A binder at this site had to cover exposed hydrophobic side chains on a helical surface while accommodating the charged and amide groups among them. The target was Proline-serine-threonine phosphatase-interacting protein 2-like, from Otomorpha, and the binder was a 77-residue minibinder. All structures and outcomes here were computed rather than measured, and real binding may differ.

Target sequence: MEDFREKQKETRKKTEHQMDALHKQKATQYKKTIEFKKTYEQKCRDKEEAEQNMNRNATTSSVKQQEKLYSKTQQAKNSAEEADNMYNSNVCLLGKIREDGRNEYVKSM

Starting binder: PSKRDRRQLRRLRRQLRTLLPILERQGASRMVISIVRNLLRMIDRMLANDDPNPDYGFYISMMQNMVFNLRLIVASN

A model of the two together, with the target as the first chain:
Amino acid sequence: MEDFREKQKETRKKTEHQMDALHKQKATQYKKTIEFKKTYEQKCRDKEEAEQNMNRNATTSSVKQQEKLYSKTQQAKNSAEEADNMYNSNVCLLGKIREDGRNEYVKSM
Amino acid sequence: PSKRDRRQLRRLRRQLRTLLPILERQGASRMVISIVRNLLRMIDRMLANDDPNPDYGFYISMMQNMVFNLRLIVASN
């Protein structure tokens, strides 16, 4: 029956559209992950700069200035650690999504 | 965190609390479940903190992205 063939065509087209949309969504998540990686790397550089600034002023600055530099360094270290944990978690989730998407591709072949 | 940040954090917490039992029912891996639980702990810590943190926008943006990714995992199972 011609009705059955038309329904099979529509189902195949819907499946192809869904797979294309999933691939585009994964590409978007990759771009966001790259942006988060750049921010994480900046926080690591900020930590390194705070440590270097503290070291440069260890023997020449006032006690009050040394306490400010130490506090700033601790804040930068905590910020980098939190960003690292969240970035690594995000990479893990993206890896799981890629694994699921690959399995769906293999099944549709 | 600001009043806006607190609103965003509470929204994320609701979303994660909704997703967690769904992920558990689907048999999601320990890694995925621990990520969700760690995010919930981080949000509670941030909501309890009165000190300003200029990075809340960054953390909220990352968590929003992770919630989106968790929804994709739910949809694929």
């Amino acid at each position: 029956m011609e009705d059955f063939r038309e329904k099979q065509k529509e189902t195949r087209k819907k499946t192809e559209h869904q797979m294309d949309a999933l691939h585009k969504q994964k590409a978007t998540q990759y771009k966001k992950t790259i942006e988060f990686k750049k921010t994480y790397e900046q926080k690591c550089r900020d930590k390194e700069e705070a440590e270097q600034n503290m070291n440069r002023n260890a023997t020449t600055s006032s006690v009050k200035q040394q306490e400010k530099l130490y506090s700033k360094t601790q804040q930068a270290k905590n910020s980098a650690e939190e960003a690292d944990n969240m970035y690594n978690s995000n990479v893990c989730l993206l890896g799981k999504i890629r694994e699921d998407g690959r399995n769906e591709y293999v099944k549709s072949m | 965190p600001s009043k806006r940040d607190r609103r965003q954090l509470r929204r994320l917490r609701r979303q994660l609390r909704t997703l967690l039992p769904i992920l558990e029912r689907q048999g999601a891996s320990r890694m995925v479940i621990s990520i969700v639980r760690n995010l919930l702990r981080m949000i509670d810590r941030m909501l309890a903190n009165d000190d300003p943190n200029p990075d809340y926008g960054f953390y909220i943006s990352m968590m929003q992205n992770m919630v989106f990714n968790l929804r994709l995992i739910v949809a694929s199972n």

Each step altered the binder and was compared with the baseline, the best design up to that point.

## Step 1: I35V

Binder Ile35, in helix 2, rested on target Ser89 and Leu93. Shortening it to valine left the modelled interaction about the same, and the baseline stood. Valine reached both residues, so the extra carbon seemed dispensable.

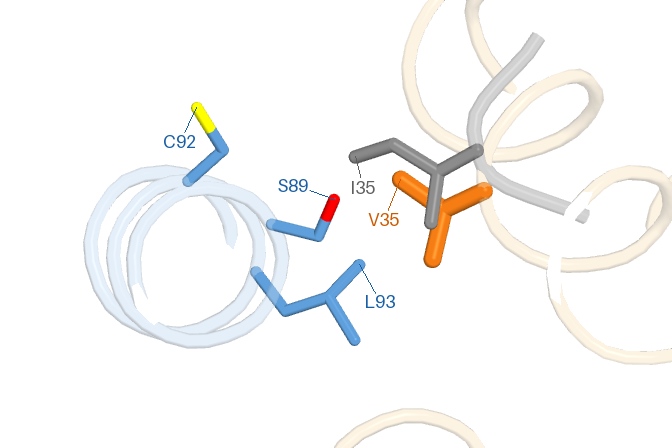
I35V beside target Ser89, Cys92 and Leu93, with the old side chain gray, the new one orange and target residues blue. Each close-up shows one of several predicted models, with close polar atoms joined by dashes; only those that persist from model to model count as bonds in the text.

## Step 2: N69M

Asn69, in binder helix 3, lay against target Gln29, Leu93 and Ile97. With methionine, the modelled interaction became stronger, giving a new baseline. Met69 kept those partners and added target Asn90 and Leu94, while the backbone of binder Met62 gained a hydrogen bond to Asn90. A long, flexible, nonpolar chain probably suited this leucine-rich patch better than a short amide.

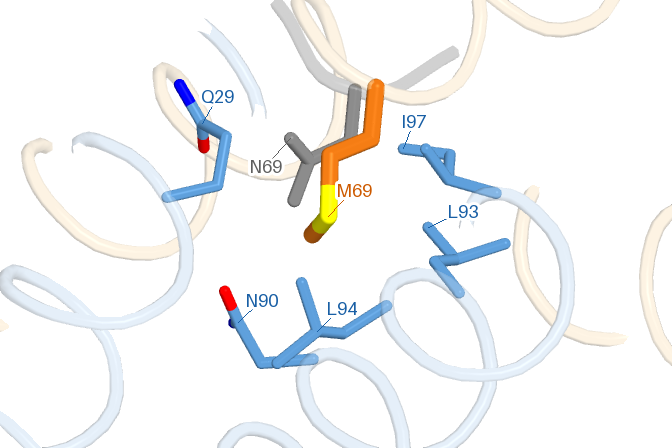
N69M among target Gln29, Asn90, Leu93, Leu94 and Ile97.

## Step 3: M42L+M63R

Binder Met42 and Met63, in helices 2 and 3, both touched target Met86. The pair weakened the modelled interaction and was dropped. Arg63 still met Met86, but Leu42 only grazed it, and the backbone bond to target Asn90 disappeared. Either leucine's shorter reach or a charge beside Met86 could have been responsible.

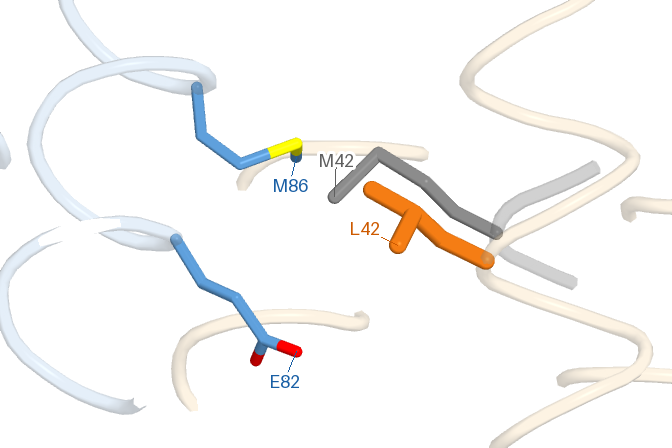
M42L near target Glu82 and Met86.

## Step 4: N65M

Binder Asn65 hydrogen-bonded to target Gln29 and Asn90 and leaned on Lys32 and Phe36. The modelled interaction was weaker with methionine, so asparagine stayed. Met65 retained only Lys32. Its side chain could not replace the amide's hydrogen bonds, which likely explained the loss.

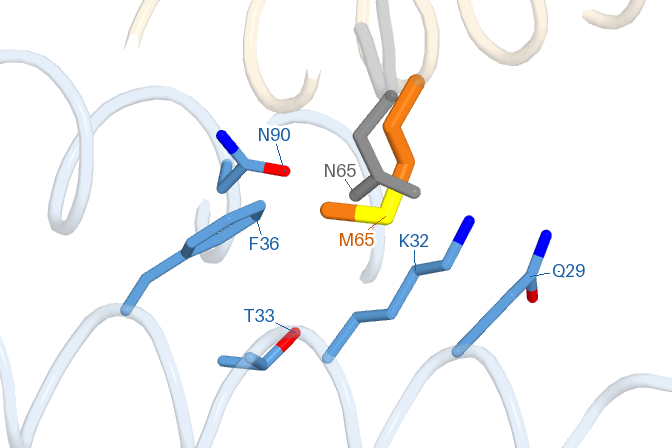
N65M with target Gln29, Lys32, Thr33, Phe36 and Asn90.

## Step 5: M42R+Y59F+F68Q

Binder Met42 contacted target Met86. In binder helix 3, Tyr59 hydrogen-bonded to target Ser79 and Glu82 and packed against Glu82 and Met86, while Phe68 touched Gln25 and Gln29. Together the substitutions strengthened the modelled interaction, and all three entered the baseline.

Arg42 formed a salt bridge with target Glu82 and lay along Asn85. Phe59 gave up the hydroxyl's bonds but added target Ala83, and Gln68 made little contact. Arginine may have taken over as Glu82's polar partner, though no substitution was tested alone.

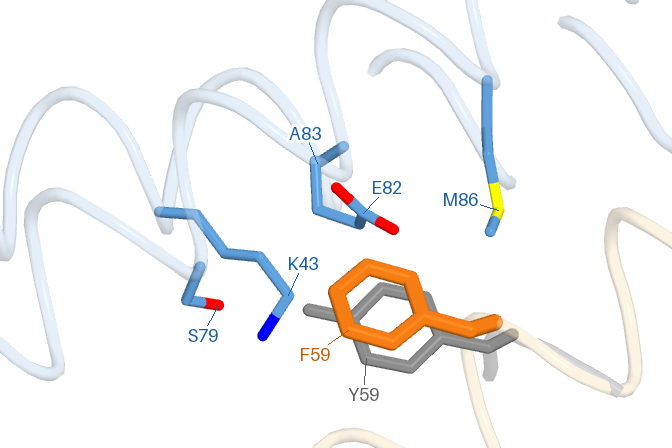
Y59F with target Ser79, Glu82, Ala83 and Met86.

## Step 6: N49D+S61G+L72I

Binder Asn49 sat in a loop without a lasting target contact. In helix 3, Ser61 touched target Phe36, and Leu72 touched Gln25 and Ile97. The modelled interaction held roughly steady, and the baseline was kept. Ile72 preserved both contacts, Gly61 nearly let go of Phe36, and Asp49 stayed clear of the target. Binder Asn65 traded its bond to target Gln29 for one to Thr33.

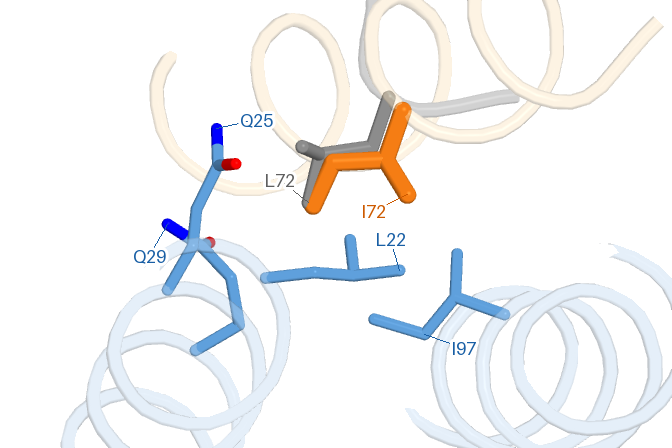
L72I near target Leu22, Gln25, Gln29 and Ile97.

## Step 7: V32W+M46R+M62Q

In binder helix 2, Val32 brushed target Leu93 and Lys96, and Met46 brushed Glu82 and Met86. Binder Met62 nestled against target Phe36, Met86 and Tyr87. A weaker modelled interaction followed, and the set was discarded. Trp32 reached Leu93 and Arg46 formed a salt bridge with Glu82, but Gln62 lost Tyr87 and the backbone bond to target Asn90. Placing an amide in that hydrophobic cluster may have outweighed the gains.

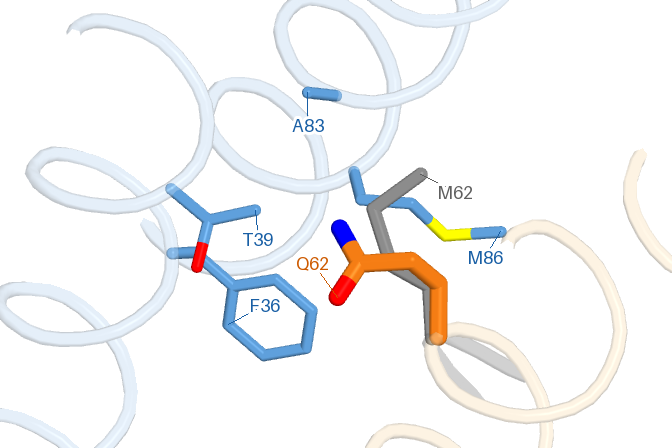
M62Q with target Phe36, Thr39, Ala83 and Met86, the old binder overlaid on the new pose.

## Step 8: P52D+S61A

Binder Pro52 lay in the loop with no steady target partner, and Ser61 touched target Phe36. This pair made the modelled interaction stronger and became part of the baseline. Ala61 kept Phe36, and Asp52 remained off the interface. Binder Arg42 gained a hydrogen bond to target Asn85, and Phe59 reached Ser79. Alanine favors helices and suits an aromatic neighbor, but the loop substitution may also have contributed.

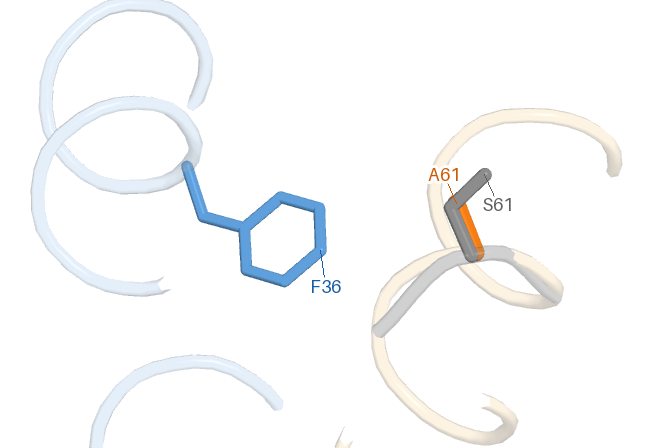
S61A beside target Phe36.

## Step 9: N65M+M69N

Binder Asn65 bridged target Gln29 and Asn90, while Met69 spanned Gln29, Asn90, Leu93, Leu94 and Ile97. Swapping them weakened the modelled interaction, and the swap was not kept. Asn69 hydrogen-bonded to Asn90 but missed Leu94, and Met65 touched Lys32 and Phe36 without hydrogen bonds. As steps 2 and 4 suggested, each chemistry seemed to need its own position.

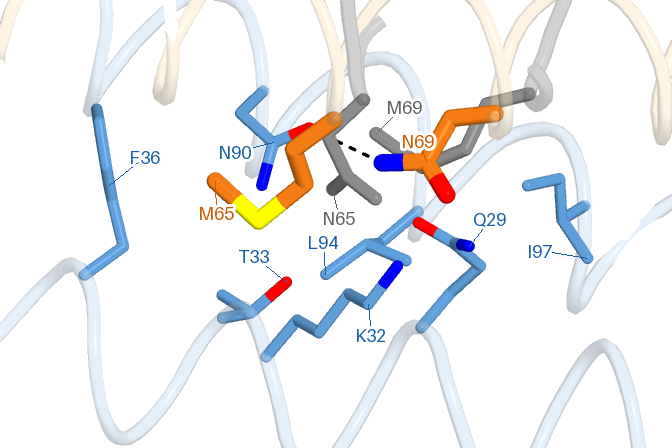
N65M+M69N among target Gln29, Lys32, Phe36, Asn90, Leu94 and Ile97.

## Step 10: D55S+F59L+A61G

Asp55, early in binder helix 3, made a salt bridge with target Lys43 and a hydrogen bond to Ser79. Binder Phe59 covered target Ser79, Glu82 and Ala83, and Ala61 met Phe36. The modelled interaction came out weaker, leaving the baseline in place. Ser55 hydrogen-bonded to both partners but lacked the charge, Leu59 touched Glu82 and Met86, and Gly61 hardly reached Phe36. Since Gly61 had been tolerated in step 6, the lost charge or ring was the likelier cause.

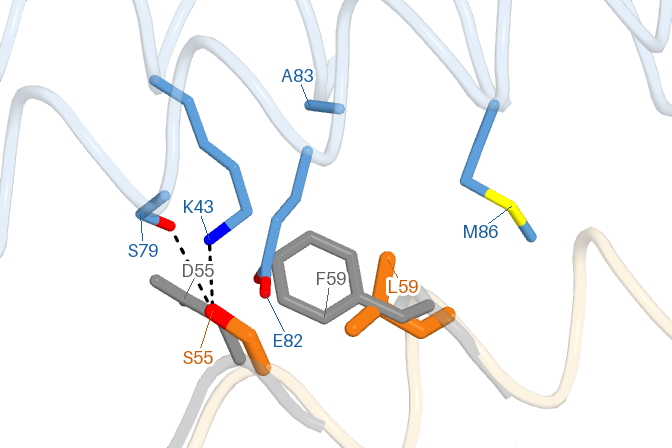
D55S+F59L with target Lys43, Ser79, Glu82, Ala83 and Met86.

## Step 11: R42Q+F58L+F59V

Binder Arg42 engaged target Glu82 and Asn85. Binder Phe58 lay on target Phe36, Thr39 and Tyr40, and Phe59 on Ser79, Glu82 and Ala83. The modelled interaction became much weaker, and none of the three was retained. Gln42 scarcely touched the target, Leu58 lost Tyr40, and Val59 met only Met86. Removing a salt bridge and two rings at once probably left this end poorly held.

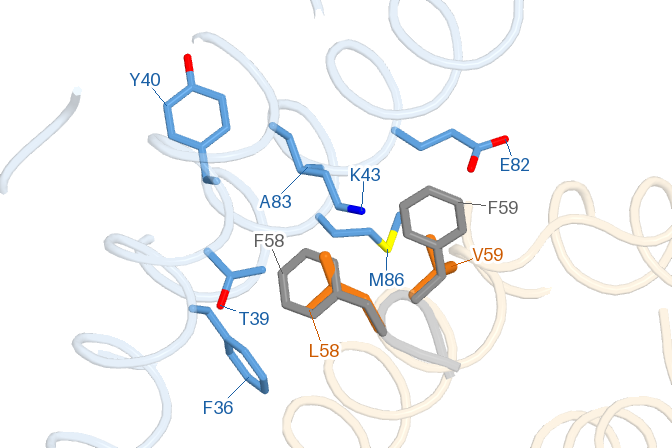
F58L+F59V with target Phe36, Thr39, Tyr40, Glu82, Ala83 and Met86.

## Step 12: M66F+L70R+L72M

Along binder helix 3, Met66 packed against target Met86, Ser89, Asn90 and Leu93, Leu70 against Leu93, and Leu72 against Gln25 and Ile97. The trio sharply weakened the modelled interaction and was set aside. The binder moved to a different pose, with Phe66 at target Tyr87 and Val91, Arg70 paired with Asp84, and Met72 grazing Glu41. A rigid ring and a charge may have fitted poorly around Leu93.

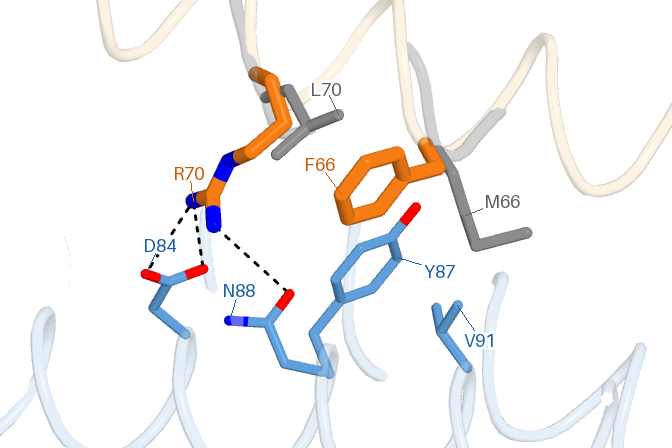
M66F+L70R with target Asp84, Tyr87, Asn88 and Val91, the old binder overlaid on the new pose.

## Step 13: N65Q+L70W

Binder Asn65 linked target Gln29 and Asn90, and Leu70 rested on target Leu93. With both enlarged, the modelled interaction was far weaker, so the baseline remained. Yet Gln65 hydrogen-bonded to target Thr33, Asn90 and the Gln29 backbone, and Trp70 still touched Leu93. The contacts did not explain so large a loss.

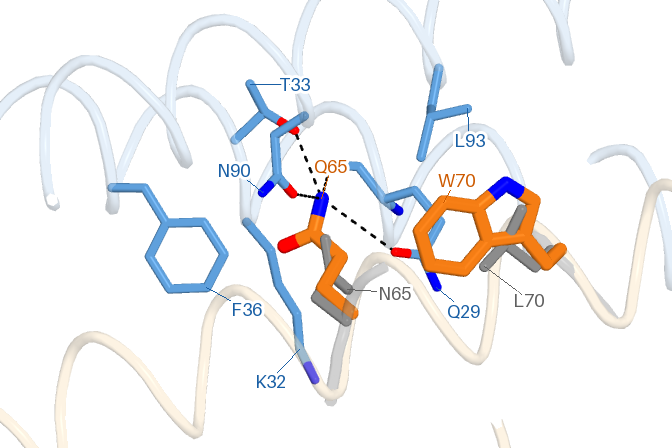
N65Q+L70W with target Gln29, Thr33, Phe36, Asn90 and Leu93.

## Step 14: R42M+Q68F+M69L

Binder Arg42 bonded to target Glu82 and Asn85, Gln68 skimmed Gln25 and Gln29, and Met69 filled the patch around Leu94. The modelled interaction weakened, and the set was rejected. Phe68 settled on Gln29, but Met42 lacked the salt bridge, and Leu69 missed target Asn90 and Leu94. Reach, as well as hydrophobicity, appeared to matter at position 69, although losing arginine could also explain the result.

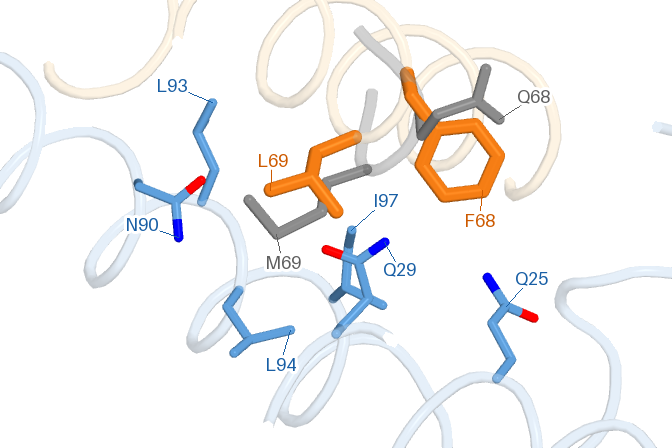
Q68F+M69L with target Gln25, Gln29, Asn90, Leu93, Leu94 and Ile97.

## Step 15: I35L+P54Q

Binder Ile35 touched target Ser89 and Leu93, while Pro54, at the start of helix 3, barely met target Gln75. These substitutions gave a weaker modelled interaction and were not carried forward. Leu35 added target Cys92, and Gln54 found no steady partner. Neighboring binder Asp55 lost its bonds to target Lys43 and Ser79, suggesting that proline had helped position it.

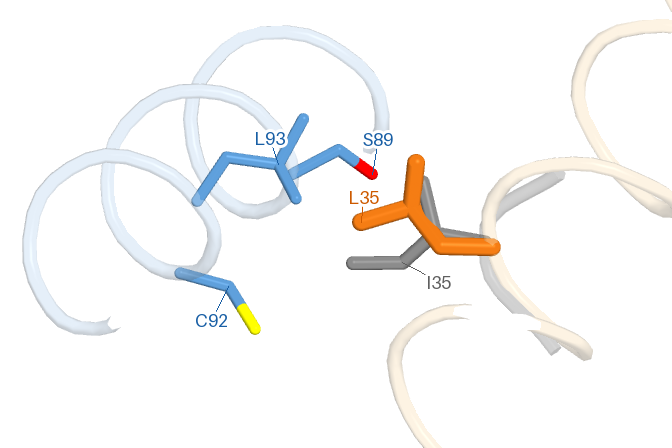
I35L beside target Ser89, Cys92 and Leu93.

## Step 16: I35V

Valine was tried again in place of binder Ile35, which still contacted target Ser89 and Leu93. The modelled interaction was essentially unchanged, and isoleucine stayed. Val35 kept both contacts, and a new hydrogen bond from binder Gln68 to target Gln29 brought no evident benefit.

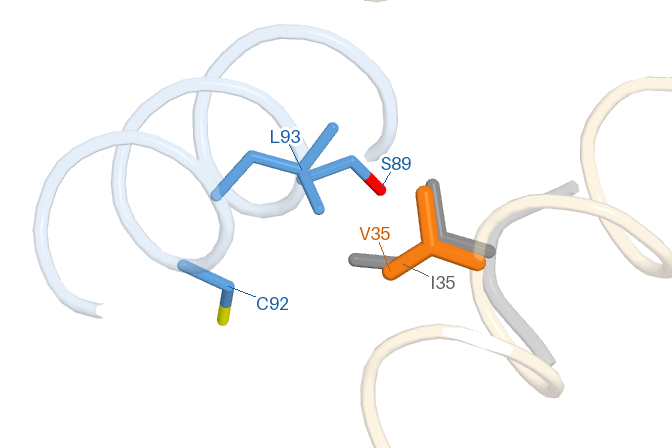
I35V beside target Ser89, Cys92 and Leu93.

## What the predictions favored

The best design came from step 8 and carried M42R+P52D+Y59F+S61A+F68Q+N69M. Its modelled interaction was far stronger than the starting binder's, and its interface was predicted with confidence.

Final binder: PSKRDRRQLRRLRRQLRTLLPILERQGASRMVISIVRNLLRRIDRMLANDDDNPDYGFFIAMMQNMVQMLRLIVASN

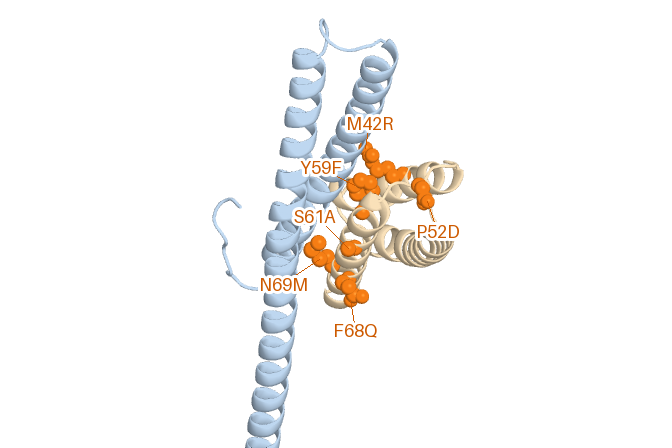
The final complex, with the target pale blue, the binder pale orange and side chains that differ from the start as orange spheres.

Binder helix 3 carried most of the interface. The clearest predicted preferences, each tested alone, were for long, nonpolar Met69 against target Leu93, Leu94 and Ile97, and for Asn65 hydrogen-bonding between target Gln29 and Asn90.

Combined substitutions gave less direct evidence. They favored binder Arg42 opposite target Glu82, and Asp55, preceded by Pro54, opposite target Lys43. They also favored rings at binder positions 58 and 59, alanine at 61, methionine at 62 and 66, and leucine at 70, covering the target surface from Phe36 and Tyr40 to Met86 and Leu93. Binder position 35 accepted isoleucine or valine.

The predictions argued against replacing the amide at binder position 65 with methionine, shortening 69, shrinking the two rings or removing the salt bridges. Designs with a polar residue at 62, or added bulk or charge at 66 and 70, also fared worse, even when they formed new contacts.